Designing a minibinder against a CsbD-like protein

The target was a CsbD-like domain-containing protein from Rhodoferax sp. TH121, and the binder was a helical protein of 94 residues.

Target sequence: MKDAARYWALVESNWKQLAGQAKAQWGKFTDEELTAIAGRREQFMGKLQEHYALSTLEVERQMAQWARKASEPWFKKPPEKDTPS

Starting binder: SEEEEKKHDELSNEIAKIQIDFLKKNPSPKVEKVFRMMIAVVMLELGVKSLEELYNKLKKAKSVKELVELMIKQFEKDGLKEEAEKIRKEYYNN

Backbone model:
Amino acid sequence: MKDAARYWALVESNWKQLAGQAKAQWGKFTDEELTAIAGRREQFMGKLQEHYALSTLEVERQMAQWARKASEPWFKKPPEKDTPS
Amino acid sequence: SEEEEKKHDELSNEIAKIQIDFLKKNPSPKVEKVFRMMIAVVMLELGVKSLEELYNKLKKAKSVKELVELMIKQFEKDGLKEEAEKIRKEYYNN
Repeated sequence: MKDAARYWALVESNWKQLAGQAKAQWGKFTDEELTAIAGRREQFMGKLQEHYALSTLEVERQMAQWARKASEPWFKKPPEKDTPS
Repeated sequence: SEEEEKKHDELSNEIAKIQIDFLKKNPSPKVEKVFRMMIAVVMLELGVKSLEELYNKLKKAKSVKELVELMIKQFEKDGLKEEAEKIRKEYYNN
């Protein structure tokens, strides 16, 4: 998969739905912070570093992992879930 | 699979630890940026088999330059030429 920018575009576009997953994953975020982040990658990274005292590398690893999983429903919608139901 | 994702997490975590150790010895904003670019490629683009190969080589790396070159070589082997070139340019750019 060569689409790191596509993952983040989907995260940003669907941020209201995905912010809850981010809060579940990283419990130190407030709702106000998540709203202010608005799915922007650099803002998200900065807040993770602040809250968790993690190295930039570990933050990057966790964010990439999360972004891939959080965007899966938009990329990997199964064919059995076609439009008509 | 869940087993493959767990193994992927374990290997990528070990690779990140190696990168962190090198940065602790010689802090550098440029190297930190390059290392972040590389771990993002690892997490988003590499499968478990490629990660095992890479980790076994990175354990033996003696320098930041060697680590970066091993990463670039692995990415090229896996068909990630654009990603490898971006990393090479960032690391070797003046």

The site was mostly helical. It combined the target's stretch from T56 to R68, where L57 and A64 lay among charged and polar residues, with an N-terminal patch including K2, A4 and Y7. The binder faced it with helices 1 and 2. Every structure and binding effect described here was computed, not measured. Each trial mutated the baseline, the best binder so far, and was compared with it.

Trial 1 combined N13L and E45M. The binder's N13 had rested against the target's R61, and E45 against the target's K2. The variant was predicted to bind more weakly and was dropped. It could not be placed reliably on the target, but greasy side chains may have been poor partners for these charged residues.

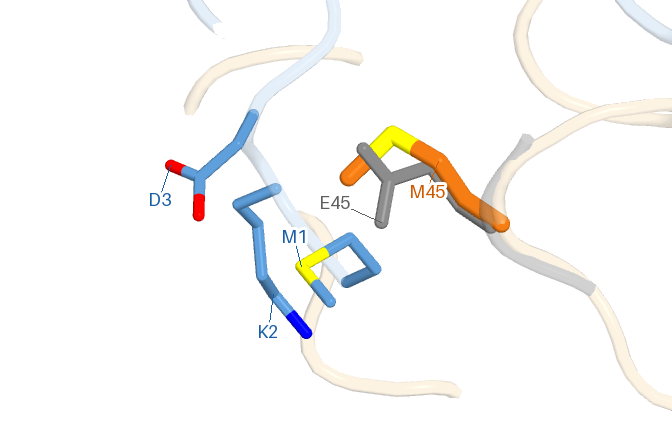
E45M near the target's M1, K2 and D3, with the variant laid onto the earlier pose (old side chain gray, new one orange, target blue). The close-ups each come from a single predicted structure, whose polar contacts are dashed; the text goes by what most predictions agree on, which may be fewer bonds.

Trial 2 made Q19L, E32I and M43Q. On the target, Q19 had touched L57, E32 had hydrogen-bonded to T56, and M43 had lain across R61, A64 and Q65. Computed binding went down, so the starting design stayed. The pose was again uncertain, leaving the cause unresolved.

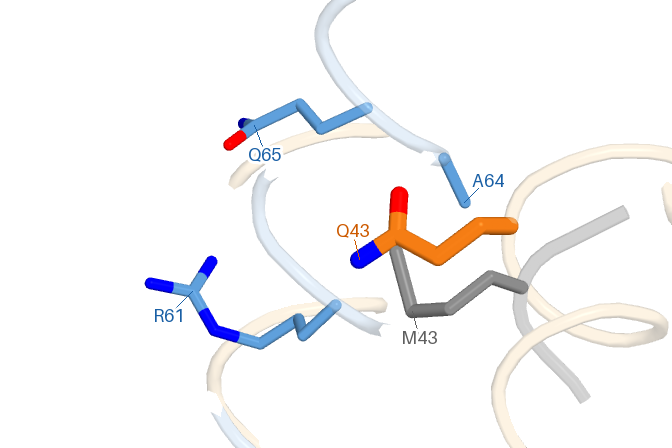
M43Q beside the target's R61, A64 and Q65.

Trial 3 tested A40Q alone, at a helix 2 alanine that touched the target's E60. The mutation was expected to enhance affinity and entered the baseline. Glutamine donated a hydrogen bond to E60, which alanine's methyl group cannot do. This probably outweighed the contacts lost elsewhere, including the bond from the binder's D9 to the target's Q65.

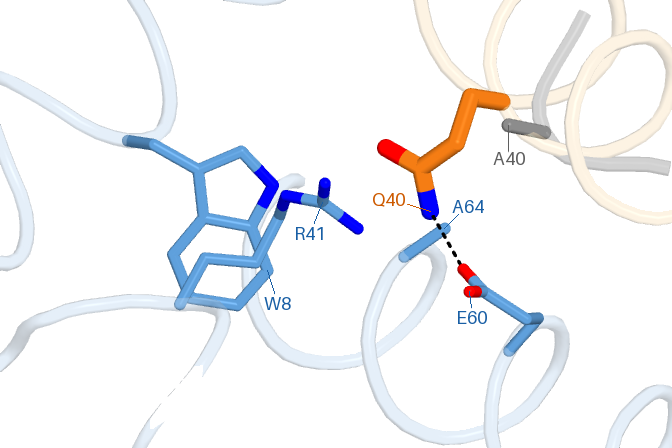
A40Q among the target's W8, R41, E60 and A64.

Trial 4 paired M43F with K86E. M43 had covered the target's R61, A64 and Q65, while K86 in helix 5 had no lasting contact. Computed binding went up, and both were kept. F43 covered the same residues and added a backbone hydrogen bond to the target's R68, whereas E86 had no stable partner yet. A flat ring plausibly suited the surface around the small A64, though its contribution was not isolated.

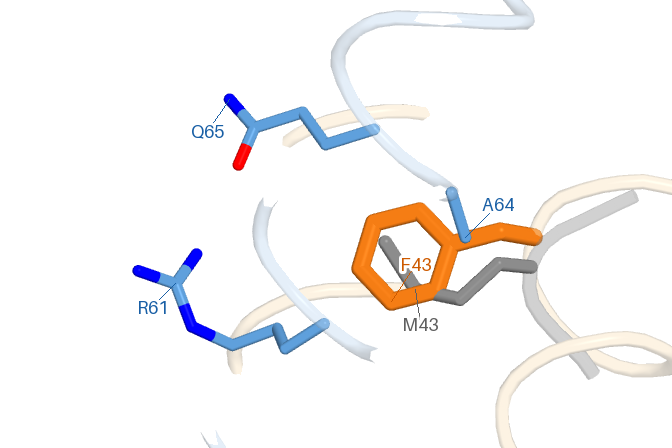
M43F against the target's R61, A64 and Q65.

Trial 5 introduced V41I in helix 2 and D78A in helix 4, where neither residue had steadily touched the target. The variant was predicted to bind more tightly and became the baseline. The new residues also stayed clear, while the binder's R36 regained the target's M45 and its I39 lost the target's R61. These shifts did not explain the gain.

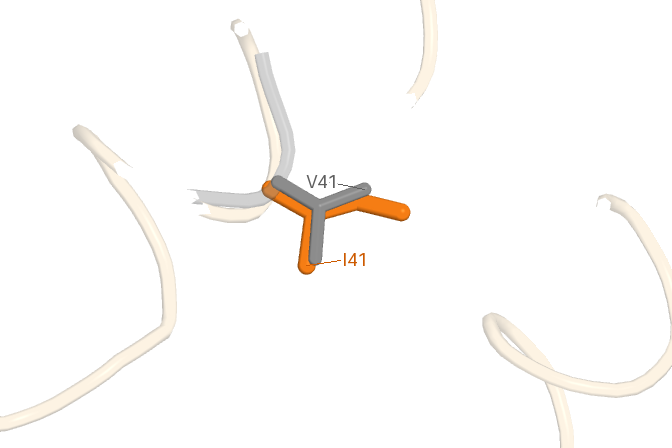
V41I, with no target residue close enough to draw.

Trial 6 made R36K and E45Q. R36 had lain along the target's M45, T56, L57 and E60, forming a salt bridge with E60, and E45 had touched the target's K2, D3 and A4. The pair was expected to reduce affinity sharply and was discarded. K36 lost the bridge and M45, while Q45 lost A4 but bonded to the backbone of K2. Lysine kept the charge, so arginine's reach and broad tip may have mattered, although E45Q could also have been responsible.

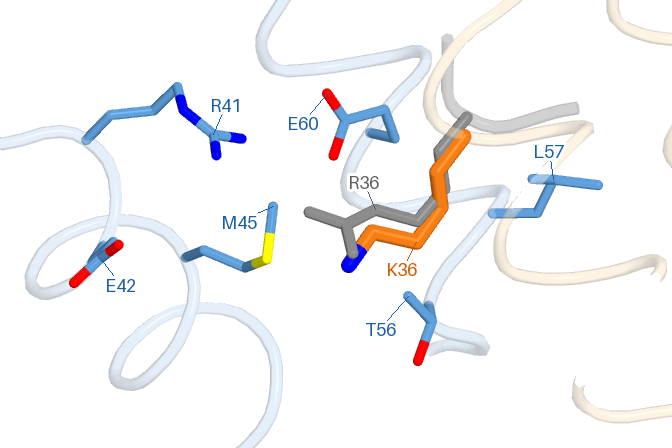
R36K near the target's R41, E42, M45, T56, L57 and E60.

Trial 7 changed helix 1 with Q19L, F22W and L23H. Q19 had only grazed the target's L57, L23 had leaned on it, and F22 had no regular partner. This binder was predicted to bind better, and all three mutations were carried forward. H23 still met L57 and the binder's E32 now joined it, while L19 and W22 made no persistent contact. Better enclosure of that leucine may have helped, but the evidence was thin.

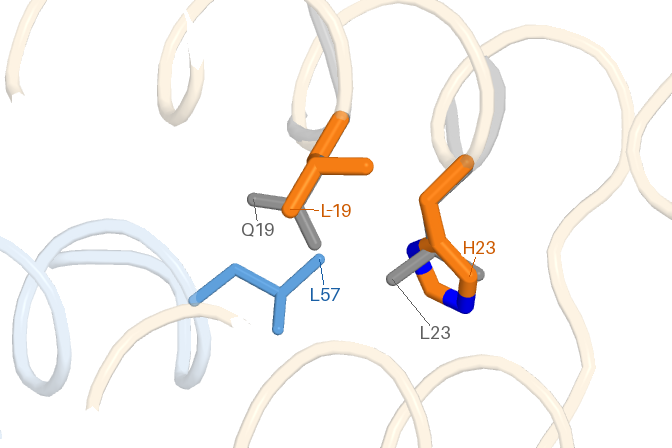
L23H and Q19L near the target's L57.

Trial 8 combined F43Y, E45K and E86D. In this baseline F43 covered the target's R61, A64 and Q65, E45 touched its D3 and bonded to the backbone of its A4, and E86 formed a salt bridge with its K2. Computed binding fell steeply, and the set was rejected. Y43 added a hydrogen bond to R61, but K45 lost A4 and the shorter D86 lost K2. A looser hold on the target's N-terminus was a likely cost.

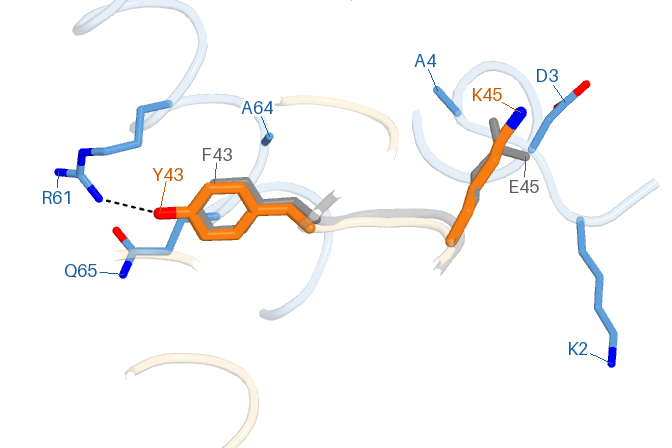
F43Y and E45K with the target's K2, D3, A4, R61, A64 and Q65.

Trial 9 tried N13Q and L44M. N13 had hydrogen-bonded to the target's R61, and L44 had nestled against the target's A4, Y7 and R68. The variant was predicted to bind worse and was set aside. Q13 added a bond to the target's Q65, and M44 traded R68 for the target's W8 and A64. However, the binder's E45 left A4 and approached the like-charged D3, which may have offset those additions.

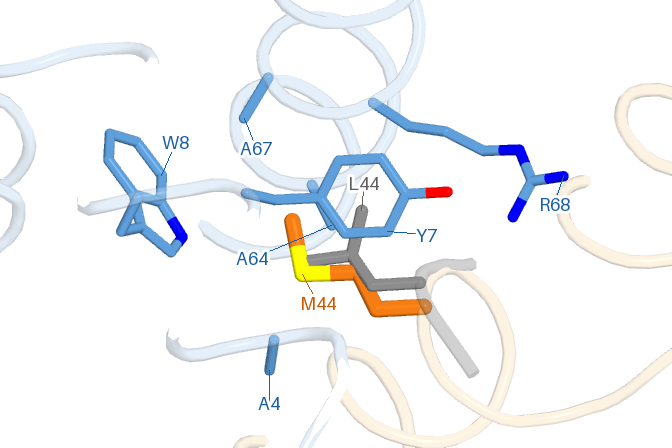
L44M among the target's A4, Y7, W8, A64, A67 and R68.

Trial 10 joined A16E to E45Q. A16 had touched the target's R61, and E45 the target's D3 and A4. Predicted binding was far weaker, so neither was kept. Q45 preserved its contacts and E16 formed a salt bridge with R61, but the binder's N13 and D9 lost their hydrogen bonds to the target's R61 and Q65. The larger residue may have disturbed helix 1, or the charge at position 45 may have mattered.

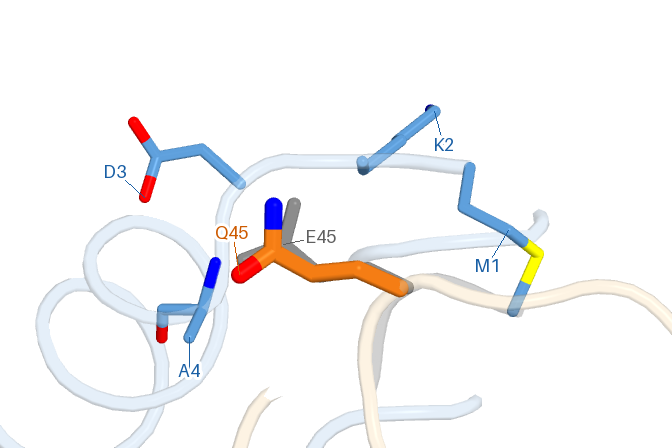
E45Q beside the target's M1, K2, D3 and A4.

Trial 11 made H8R, L19I and Q40E. H8 had hydrogen-bonded to the target's R68, and Q40 to the target's W8 and E60, while L19 had no steady partner. Computed binding went down, leaving the baseline unchanged. E40 gained a salt bridge with the target's R41, but the hydrogen bonds at positions 8 and 40 vanished. Repulsion was a likely cause, since the binder's R8 now faced R68 and E40 faced E60.

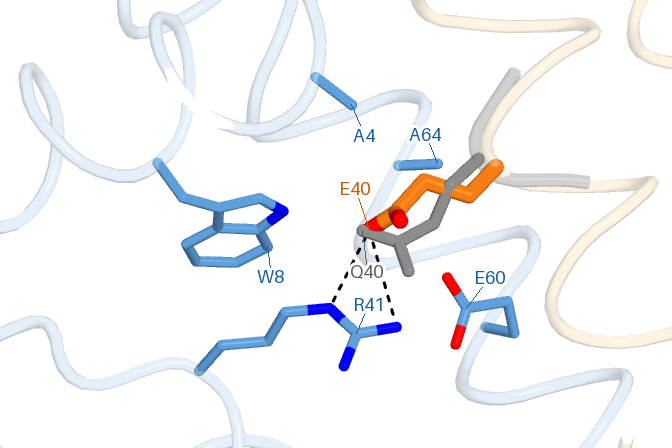
Q40E among the target's A4, W8, R41, E60 and A64.

Trial 12 combined K17S, Q40E and E45L. K17 had made no lasting contact, Q40 had linked the target's W8 and E60, and E45 had held the target's D3 and A4. These mutations were expected to reduce affinity and were not adopted. S17 bonded to the target's R61, and E40 reached W8 and the target's R41 but again sat beside E60. That repulsion may have contributed, as may L45's loss of A4 and a broken bridge from the binder's E86 to the target's K2.

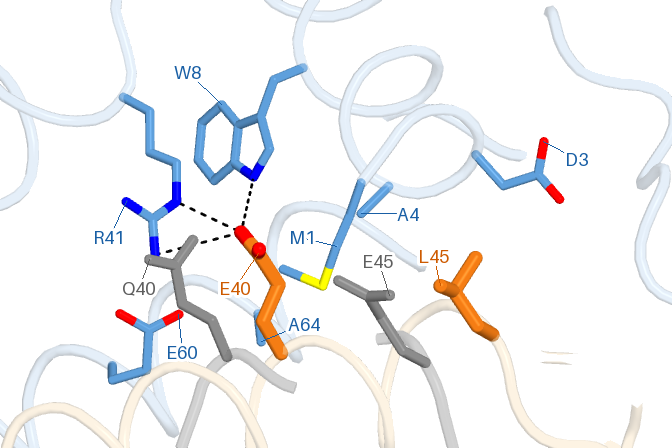
Q40E and E45L with the target's M1, D3, A4, W8, R41, E60 and A64.

Trial 13 brought together H8W, Q40M and F43Q. On the target, H8 had bonded to R68, Q40 to W8 and E60, and F43 had spanned R61, A64 and Q65. The variant was predicted to bind much more weakly and was dropped. The new tryptophan touched R68 without bonding, M40 met only the target's A4, and Q43 retained only A64. Losing polar bonds and aromatic coverage together probably explained the large drop.

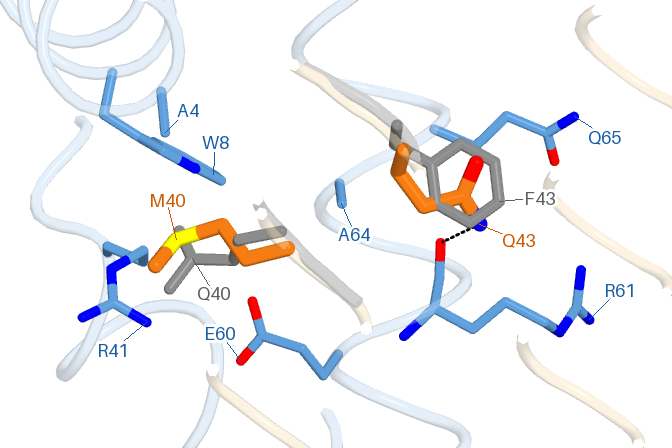
Q40M and F43Q with the target's A4, W8, R41, E60, R61, A64 and Q65.

Trial 14 made F43M and L44G. These neighbors had covered the target's R61, A64 and Q65, and its A4, Y7 and R68, respectively. Computed binding dropped sharply, and the baseline stood. M43 kept its packing but lost the backbone bond to R68, while G44 hardly reached the target. Glycine likely left a gap and may also have loosened helix 2.

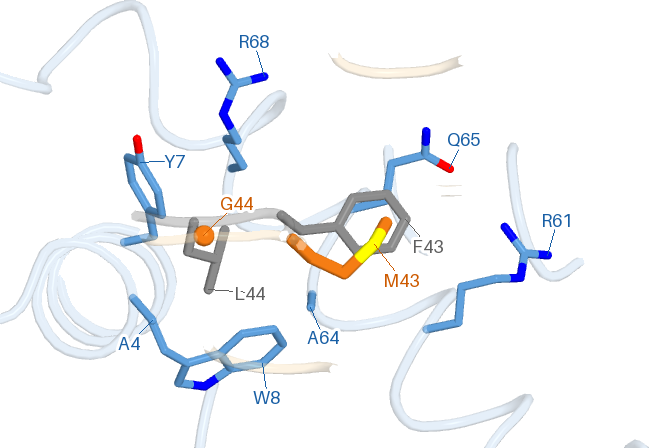
F43M and L44G with the target's A4, Y7, W8, R61, A64, Q65 and R68.

Trial 15 paired H8F with Q40N, replacing the residues that hydrogen-bonded to the target's R68 and to its W8 and E60. The pair was predicted to bind worse and was discarded. F8 touched R68 but could not hydrogen-bond, and N40 only brushed its neighbors. Asparagine offered the same amide as glutamine, apparently on too short an arm.

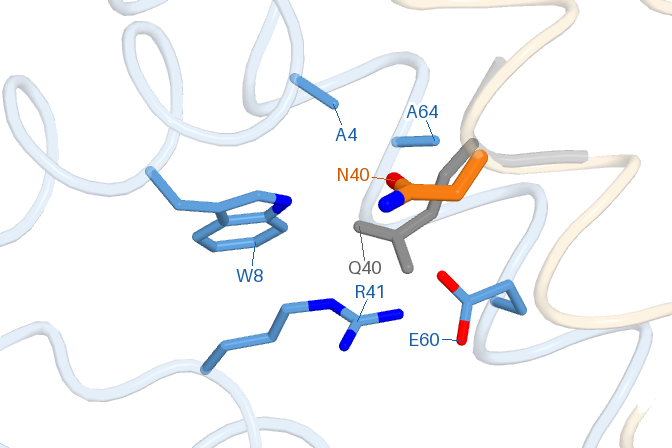
Q40N near the target's A4, W8, R41, E60 and A64.

Trial 16 introduced I20K, R36P and E82Q. On the target, I20 had touched L57, R36 had formed salt bridges with E42 and E60, and E82 had touched K2. A large reduction in affinity was expected, and the set was rejected. No dependable pose emerged. Proline could have distorted helix 2 while removing the bridges, and lysine was probably a poor neighbor for L57.

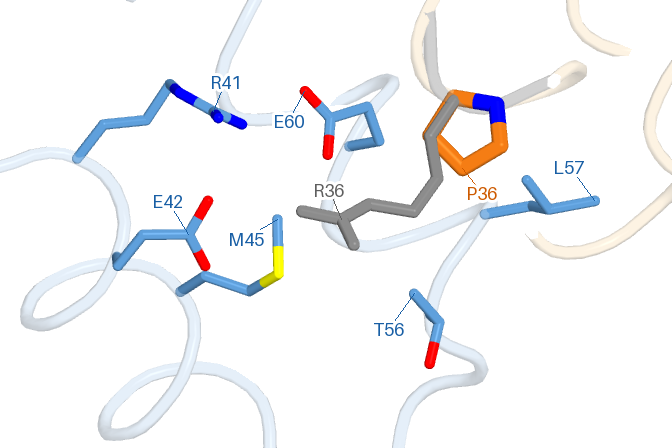
R36P near the target's R41, E42, M45, T56, L57 and E60, with the variant laid onto the earlier pose.

Trial 17 tested E45D and E83P. E45 had lain against the target's D3 and A4, and E83 against the target's K2. Computed binding went far down, so neither stayed. D45 bonded to the backbone of D3 and A4 but no longer packed against A4, and P83 lost K2. Proline may have disrupted helix 5, so the shorter acid could not be judged separately.

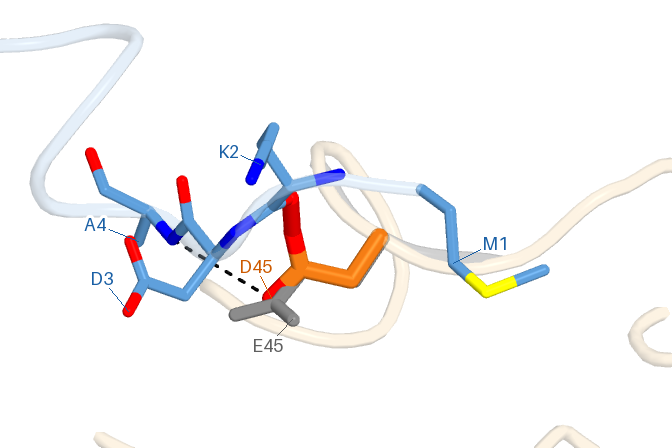
E45D beside the target's M1, K2, D3 and A4.

Trial 18 made only D9S, where the aspartate had touched and hydrogen-bonded to the target's Q65. Predicted binding was essentially unchanged, and the baseline kept D9. Serine preserved the bond but lost the packing, suggesting that neither the charge nor the extra bulk was important here.

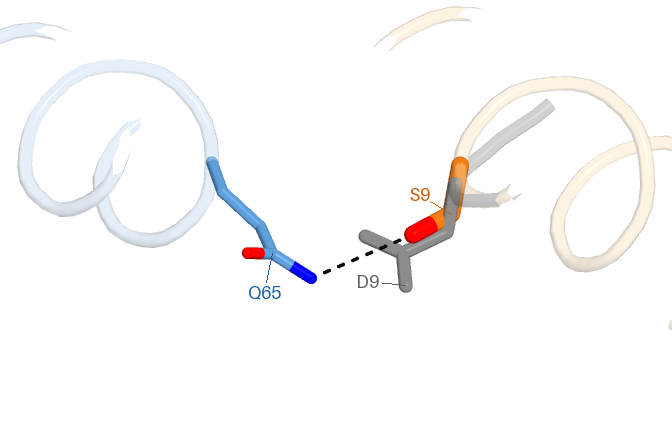
D9S beside the target's Q65.

Trial 19 combined E5R, I39M and E86Q. On the target, E5 had formed salt bridges with R68 and K76, I39 had touched L57 and E60, and E86 had paired with K2. The variant was predicted to bind far worse and was dropped. R5 paired instead with the target's E72, M39 added the target's R61, and Q86 lost K2. Removing acids that faced basic residues probably cost more than the new contacts supplied.

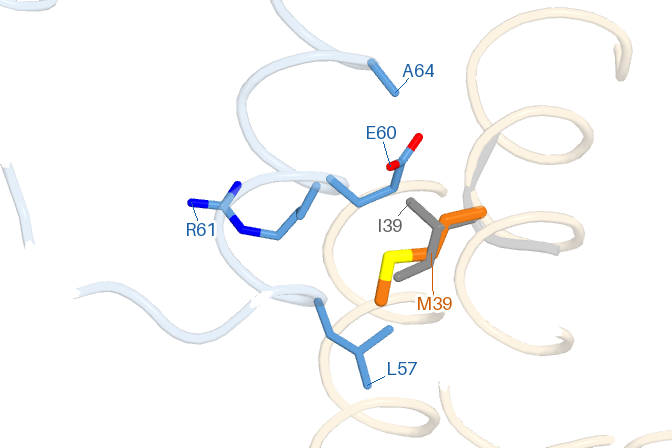
I39M near the target's L57, E60, R61 and A64.

The best design came from trial 7 and was predicted to bind far more tightly than the start. It carried Q19L, F22W, L23H, A40Q, V41I, M43F, D78A and K86E.

Final binder: SEEEEKKHDELSNEIAKILIDWHKKNPSPKVEKVFRMMIQIVFLELGVKSLEELYNKLKKAKSVKELVELMIKQFEKAGLKEEAEEIRKEYYNN

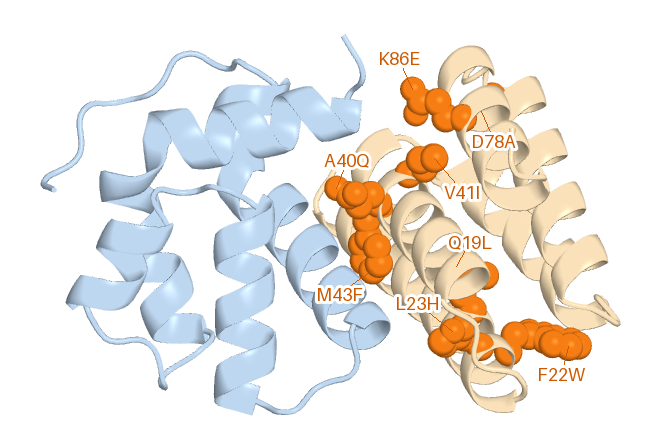
The final complex, with the target pale blue, the binder pale orange and side chains that differ from the start as orange spheres.

The predictions favored an interface centered on the binder's helix 2. The clearest evidence was for glutamine at position 40, a long, neutral side chain that bonded to the target's W8 and E60. Other preferences came mostly from grouped mutations and were less certain. They included arginine at 36 for the target's E42 and E60, phenylalanine at 43 over its A64, leucine at 44 against its A4 and Y7, and glutamate at 45 beside its N-terminus.

Around that center, the binder's I20, H23, F35 and I39 enclosed the target's L57. The favored design offered hydrogen-bonding residues at 8 and 13 to the target's R68 and R61, and glutamates at 5 and 86 to the target's R68, K76 and K2. Position 9 accepted either aspartate or serine. The predictions argued against facing like charges, shortening side chains that needed their reach, and putting proline or glycine into contacting helices. An added salt bridge or hydrogen bond was generally not enough when established contacts were lost with it.